# Fitting a helical minibinder to ribonuclease H

A tryptophan sits on a helix of bacterial ribonuclease H, with polar side chains on one side and a loop on the other. This patch is the site for an 83-residue minibinder.

Target sequence: MNDLTIYTDGGCSGNPGPGGWAYLILKNGSLIAEGSGGEDLTTNNRMELNAVIESLRCAKTLSPSSITVRTDSQYVKNGITTWILAWKRNGWRTASRDPVKNKEYWLTLDELAAGLPLTWHWVKGHAGIEHNERCDAMVRTEMDKILSLKALS

Starting binder: MLEELRERLRRALEELRREAADDDDEDINTLIVFVSNELSGAERALREGRLDEEDRRAAARYIRLMIEMVEEAMREYRRRRRQ

Structure prediction before any mutation:
Amino acid sequence: MNDLTIYTDGGCSGNPGPGGWAYLILKNGSLIAEGSGGEDLTTNNRMELNAVIESLRCAKTLSPSSITVRTDSQYVKNGITTWILAWKRNGWRTASRDPVKNKEYWLTLDELAAGLPLTWHWVKGHAGIEHNERCDAMVRTEMDKILSLKALS
Amino acid sequence: MLEELRERLRRALEELRREAADDDDEDINTLIVFVSNELSGAERALREGRLDEEDRRAAARYIRLMIEMVEEAMREYRRRRRQ
């Protein structure tokens, strides 16, 4: 029985601007995997999406019996549970017939989600949750690396 | 028919906004922003003459789906409040 809990976070300094993403994967309350990264020019929503995407890529390698994803991103929650159904039926175009933003991220997330035993759990904010605070710090570290490099340019 | 569907969606959105006005429900707020942006985009595209007949039919189908989303969100909100 390999029940995993995933915490994710993503953020961006400016929007667009330097951003970071992070995840933690727990089993029985113990941290068994983590990841993080950064991008020079991105958006908060892209980083929130990427945090979940990378966490599921990692979780897939762990032979999960169940996965609970905890994120505070309403964009990710509403997109993967509701909006994506409309986007798929509408050829990935908005009412103005423009392409849906972040389509490539949504396609990747949808494909990963279809093969995994997922439950989505949406949390409001970061207050008082140790693992969300850790994700926050990892994101900040990635963003600080990018900002330090830009200052030297 | 697109304009009638847009008006239906606008009315449904206004009702949801009114029903949840005293709550800080982030799911509802996010949906309201999402749908509002889609309505604004459709209006702009129509005003600019960018939607041919095929595009108008596609937009109508998409707006119908959004009406369903708003109506479902209203039903879920009312259900939670009763419990």

Every structure and binding effect here is computed, however believable, and none is measured. Each step makes substitutions in the reference, the best binder so far.

## Around the target's S96 loop and W83

Step 1. What does R57A do, on binder helix 3, where the arginine has no lasting target contact?

Prediction: The ranking hardly moves, and the reference stays. Alanine makes no contact either, so the long side chain seems dispensable.

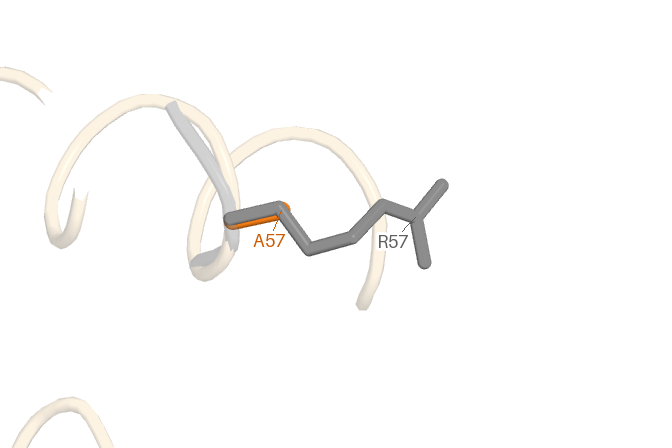
R57A, with no target residue nearby; close-ups show old side chains in gray, new ones in orange and target residues in blue. Only one of the repeated predictions is pictured each time, with dashes for its possible hydrogen bonds; the description keeps to bonds found in a majority of the models.

Step 2. How does R50E fare, reversing a binder loop charge that grazes target S96 and D98?

Prediction: It ranks lower. Glutamate loses those contacts, perhaps because a positive charge suits the acidic D98 better.

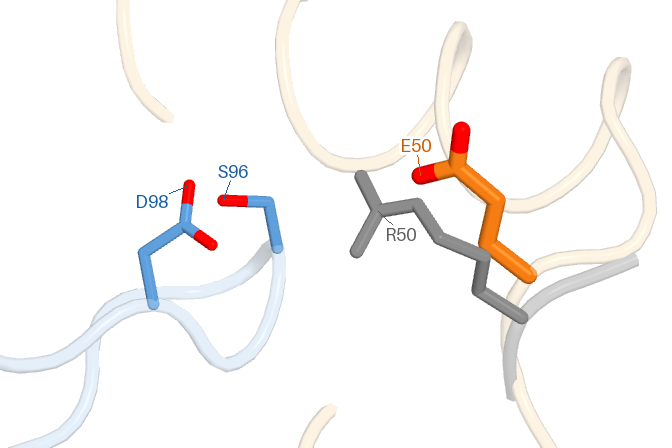
R50E beside target S96 and D98.

Step 3. What about T30D, I32L and A42I on binder helix 2? T30 rests on target W83, A42 on target A95, and I32 has no partner.

Prediction: This is a much poorer predicted binder, with no reliable placement. Charge against the tryptophan or bulk against the loop could be responsible.

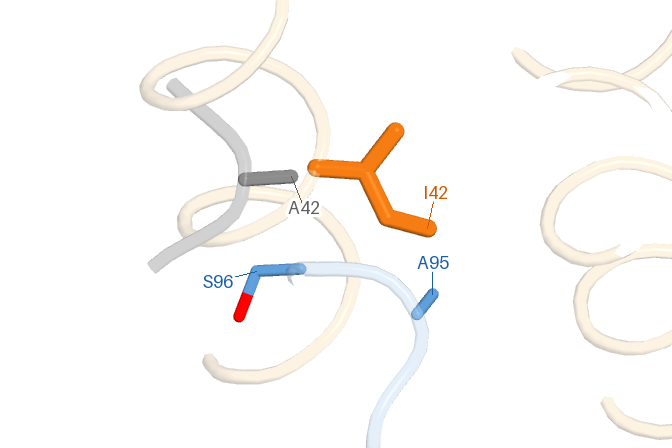
A42I near target A95 and S96.

Step 4. And T30D with D55E and M69V? Binder T30 meets target W83, D55 meets R97, and M69 meets T82 and W83.

Prediction: The calculation disfavors it, and its position is uncertain. Aspartate at 30 is again a suspect, though valine may also fall short of methionine's reach.

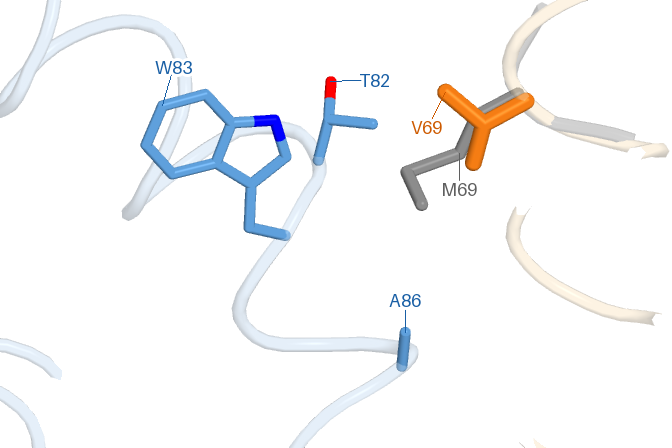
M69V overlaid on the earlier pose, with target T82, W83 and A86.

## The binder's acidic stretch and helix 2

Step 5. Does D24S matter, where the binder's loop aspartate brushes target K124?

Prediction: It ranks about level, and the reference is unchanged. Serine gives up the contact, which apparently contributes little.

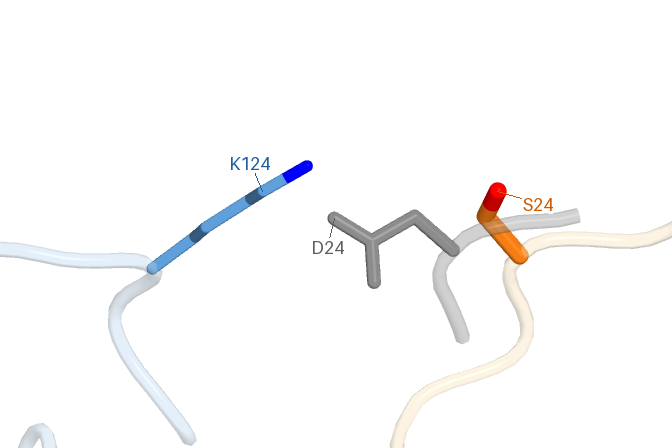
D24S near target K124.

Step 6. What follows from E26H, replacing a helix 2 glutamate that lies against target Q74 and hydrogen-bonds to it?

Prediction: The variant ranks worse. Histidine finds no stable partner, and binder L65 loses target A86. Glutamate's reach and charge may help seat the binder.

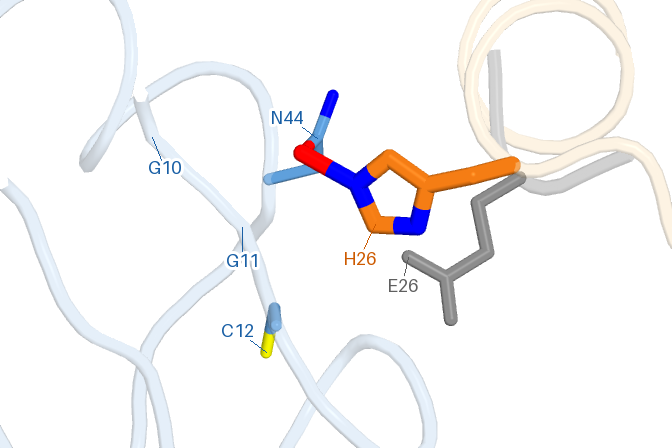
E26H, with the old binder overlaid on the new pose, near target G10, G11, C12 and N44.

Step 7. How do T30N, A59T and E68R combine? Binder T30 lies on target W83, A59 skims A95 and R97, and E68 has no partner.

Prediction: This is a better predicted binder and becomes the reference. N30 hydrogen-bonds to target N78, T82 and W83, and T59 to the backbone of target A95. Binder E26 gains a salt bridge to K77 and F34 reaches A86, while Y62 loses W87. The new hydrogen bonds plausibly outweigh placing R68 near the like-charged target R89, but no substitution is tested alone.

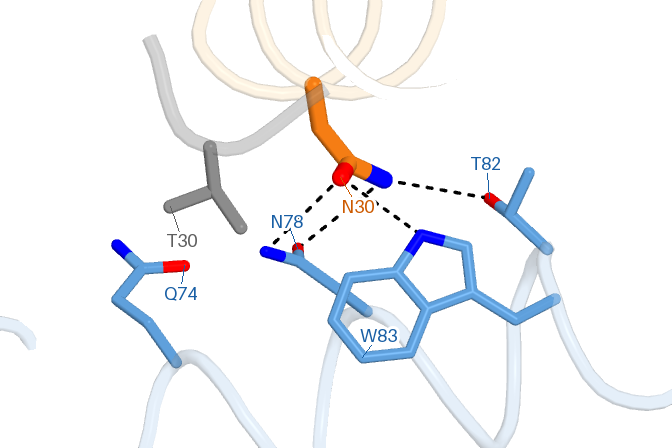
T30N among target Q74, N78, T82 and W83.

## The target loop from T94 to D98

Step 8. What happens with R50M, a neutral replacement for the binder arginine that skirts target S96 and D98?

Prediction: It is less likely to bind, by the model. Methionine makes no lasting contact, and binder A42 and T59 lose their packing on target A95, although D55 gains a salt bridge to R97. Both replacements at 50 remove a positive charge that may help position the binder.

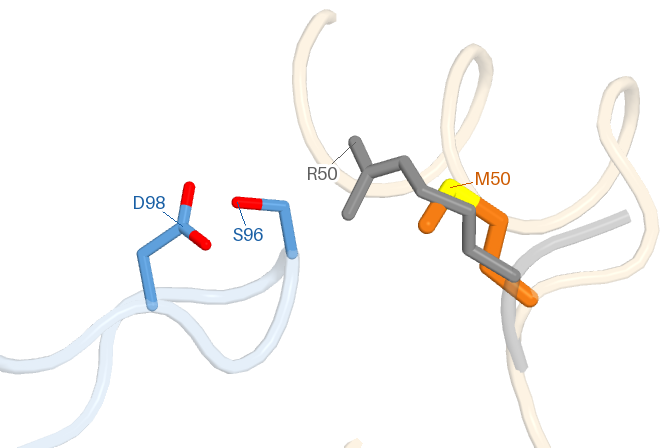
R50M beside target S96 and D98.

Step 9. What of E38K, D55W and A58D? Binder E38 lies along target T94 and A95, hydrogen-bonding to the latter's backbone, while D55 and A58 press against target R97.

Prediction: The set ranks far lower, with no dependable pose. Lysine cannot accept a hydrogen bond as glutamate can, and the other substitutions may crowd R97.

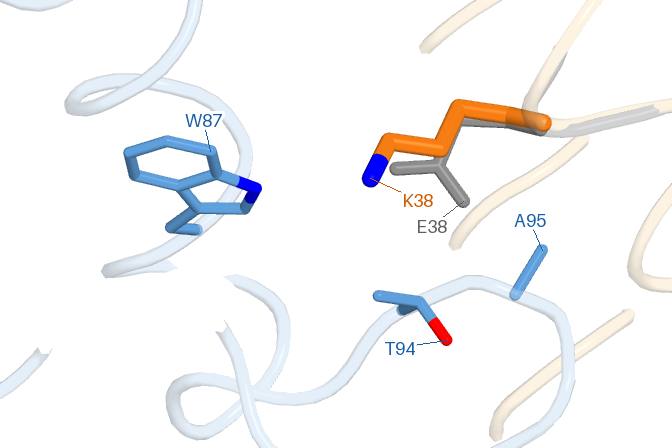
E38K overlaid on the earlier pose, with target W87, T94 and A95.

Step 10. How does E38P do alone, at that same helix 2 contact with target T94 and A95?

Prediction: The calculation strongly disfavors it and cannot place it with confidence. Proline removes the hydrogen-bonding side chain and probably distorts the helix too.

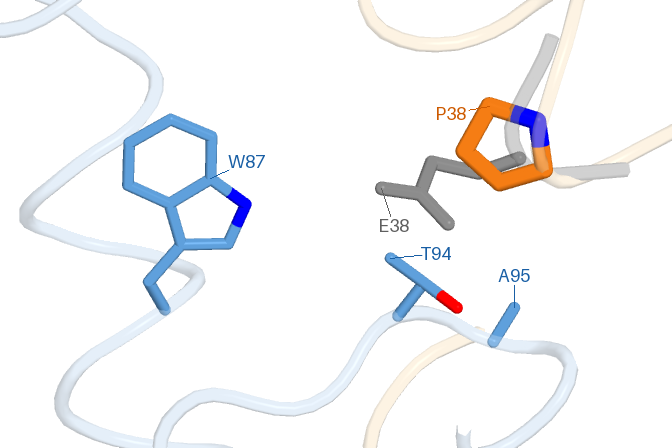
E38P overlaid on the earlier pose, with target W87, T94 and A95.

## Binder helix 3 and its neighbors

Step 11. What comes of E26W, L65F and M69A? Binder E26 bonds to target Q74, K77 and K124, L65 leans on A86 and R89, and M69 on A86.

Prediction: The design ranks lower. The binder shifts, bringing W26 to target N44, F65 to T82, W83, L85 and A86, and A69 to N78 and W83. Binder D27 gains S73 and Q74, but N30 loses its hydrogen bonds to N78 and T82. The new contacts seem not to repay the lost polar ones.

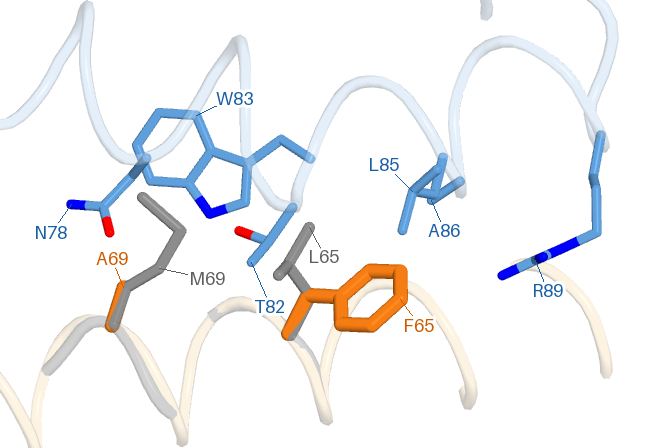
L65F and M69A, with the old binder overlaid on the new pose, near target T82, W83, L85 and A86.

Step 12. And D27A, D55S and T59V? Binder D27 forms a salt bridge with target K77, D55 lies against R97, and T59 hydrogen-bonds to the A95 backbone.

Prediction: A far poorer predicted binder results. A27 loses the bridge, S55 only grazes R97, and V59, lacking a hydroxyl, rests on R97 instead of A95. Binder N30 also loses its bond to W83. These polar losses probably add up.

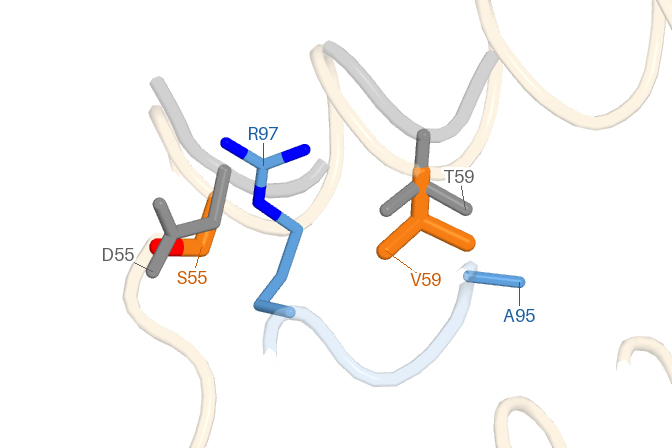
T59V and D55S near target A95 and R97.

Step 13. Does L13I register, on binder helix 1, where the leucine has no steady target contact?

Prediction: The calculation favors it, making it the reference. Isoleucine has no partner either, so the contacts do not explain the gain.

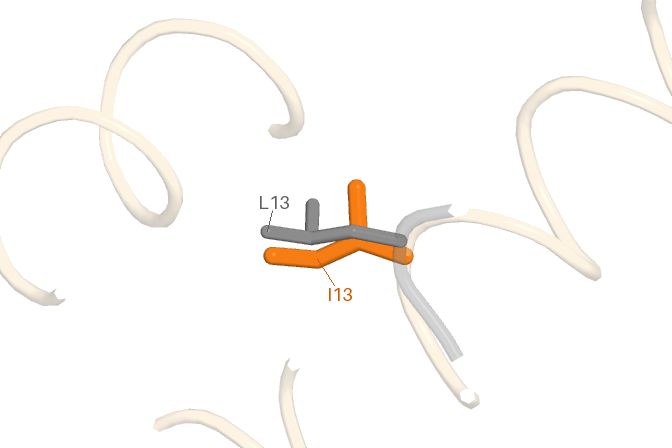
L13I, with no target residue close enough to draw.

Step 14. What do N30T, D55G and T59A bring? Binder N30 hydrogen-bonds to target N78, T82 and W83, D55 meets R97, and T59 bonds to the A95 backbone.

Prediction: The variant ranks much worse. T30 keeps only N78, G55 and A59 scarcely reach their partners, and a salt bridge from binder R50 to target D98 disappears. Weakening both the helix and loop contacts likely explains the drop.

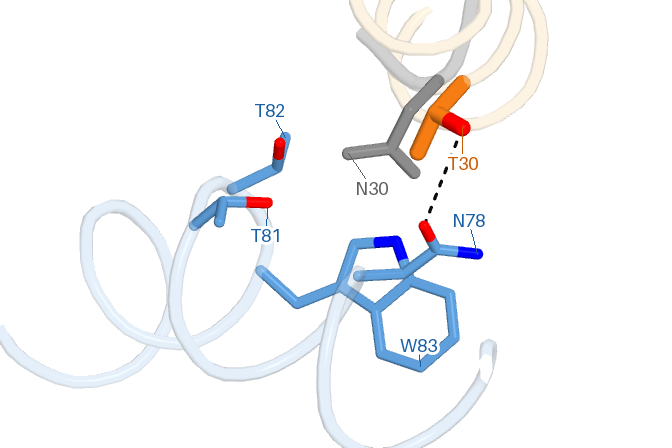
N30T among target N78, T81, T82 and W83.

Step 15. How about R6L, V33G and R56Q, one on each binder helix, all replacing residues without lasting target contacts?

Prediction: This design ranks higher and becomes the reference. The new residues gain no partners, while binder R50 loses its bridge to target D98 and L51 leaves R97. The contacts offer no reason for the improvement.

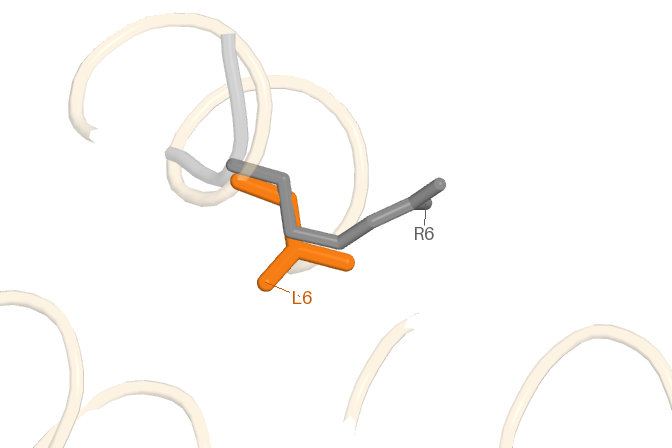
R6L, with no target residue in range.

## Helix 2 along the site

Step 16. What is the effect of N30E, L31S and A45D? Binder N30 bonds to target N78, T82 and W83, L31 brushes T82, and A45 rests on S96.

Prediction: It is much less likely to bind, by the model, and has no trustworthy pose. Glutamate cannot donate hydrogen bonds as asparagine does, and aspartate may fit poorly against the loop.

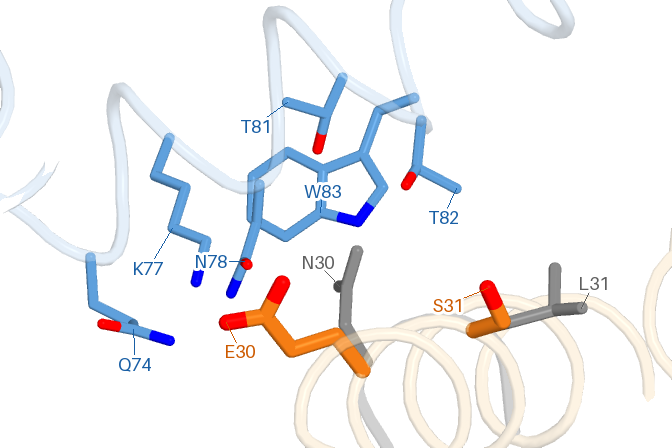
N30E and L31S overlaid on the earlier pose, near target N78, T82 and W83.

Step 17. What about E26S, E38F and Y62N? Binder E26 pairs with target K77 and K124, E38 holds T94 and A95, and Y62 spans A86, N90, T94 and A95.

Prediction: The combination ranks far lower, with its placement unresolved. It removes salt bridges, a backbone hydrogen bond and broad aromatic packing, any of which could matter.

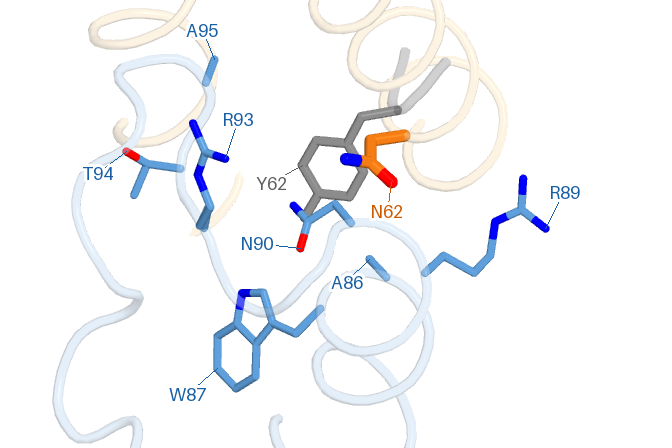
Y62N among target A86, W87, N90, T94 and A95.

Step 18. Does D22A change anything, at a binder loop aspartate with no target partner?

Prediction: The ranking is essentially unchanged, and the reference stands. Alanine also stays clear of the target, so this charge appears optional.

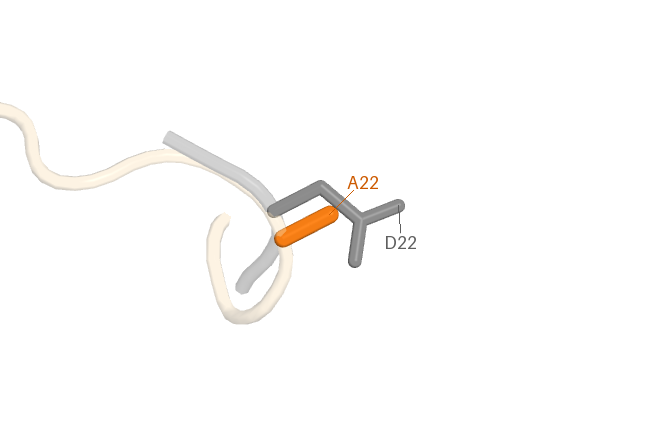
D22A, with no target residue nearby.

Step 19. What does A42M do, where the helix 2 alanine sits against target A95?

Prediction: It is heavily disfavored by the calculation, which finds no convincing pose. Like the earlier isoleucine, methionine is probably too large for this close approach.

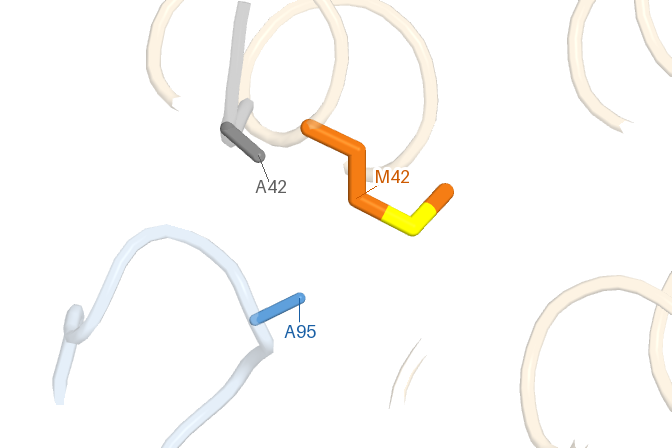
A42M beside target A95.

## What the site asks of a binder

The best design comes from step 15 and carries R6L, L13I, T30N, V33G, R56Q, A59T and E68R. It is a far better predicted binder than the start, with a confidently modelled interface.

Final binder: MLEELLERLRRAIEELRREAADDDDEDINNLIGFVSNELSGAERALREGRLDEEDQRATARYIRLMIRMVEEAMREYRRRRRQ

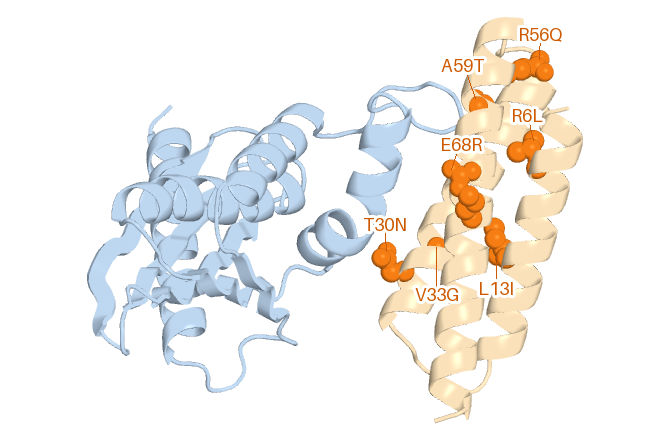
The final complex, with the target pale blue, the binder pale orange and side chains that differ from the start as orange spheres.

Near the target's helices, the predictions favor glutamate at binder position 26, facing K77 and K124, and a neutral hydrogen-bonding asparagine at 30, facing N78, T82 and W83. Binder F34, Y62, L65 and M69 supply aromatic and aliphatic packing around target A86, though none is varied alone.

Along the target's loop, they favor binder E38 and T59 to hydrogen-bond with the A95 backbone, small alanines at 42 and 45, and D55 and A58 against R97. Arginine is preferred at binder position 50 despite its marginal contacts.

The clearest things to avoid, by these predictions, are bulk at 42, proline at 38, histidine at 26 and loss of arginine at 50. Acids at 30 and replacements of D55 also accompany lower rankings, but only in combination with other substitutions.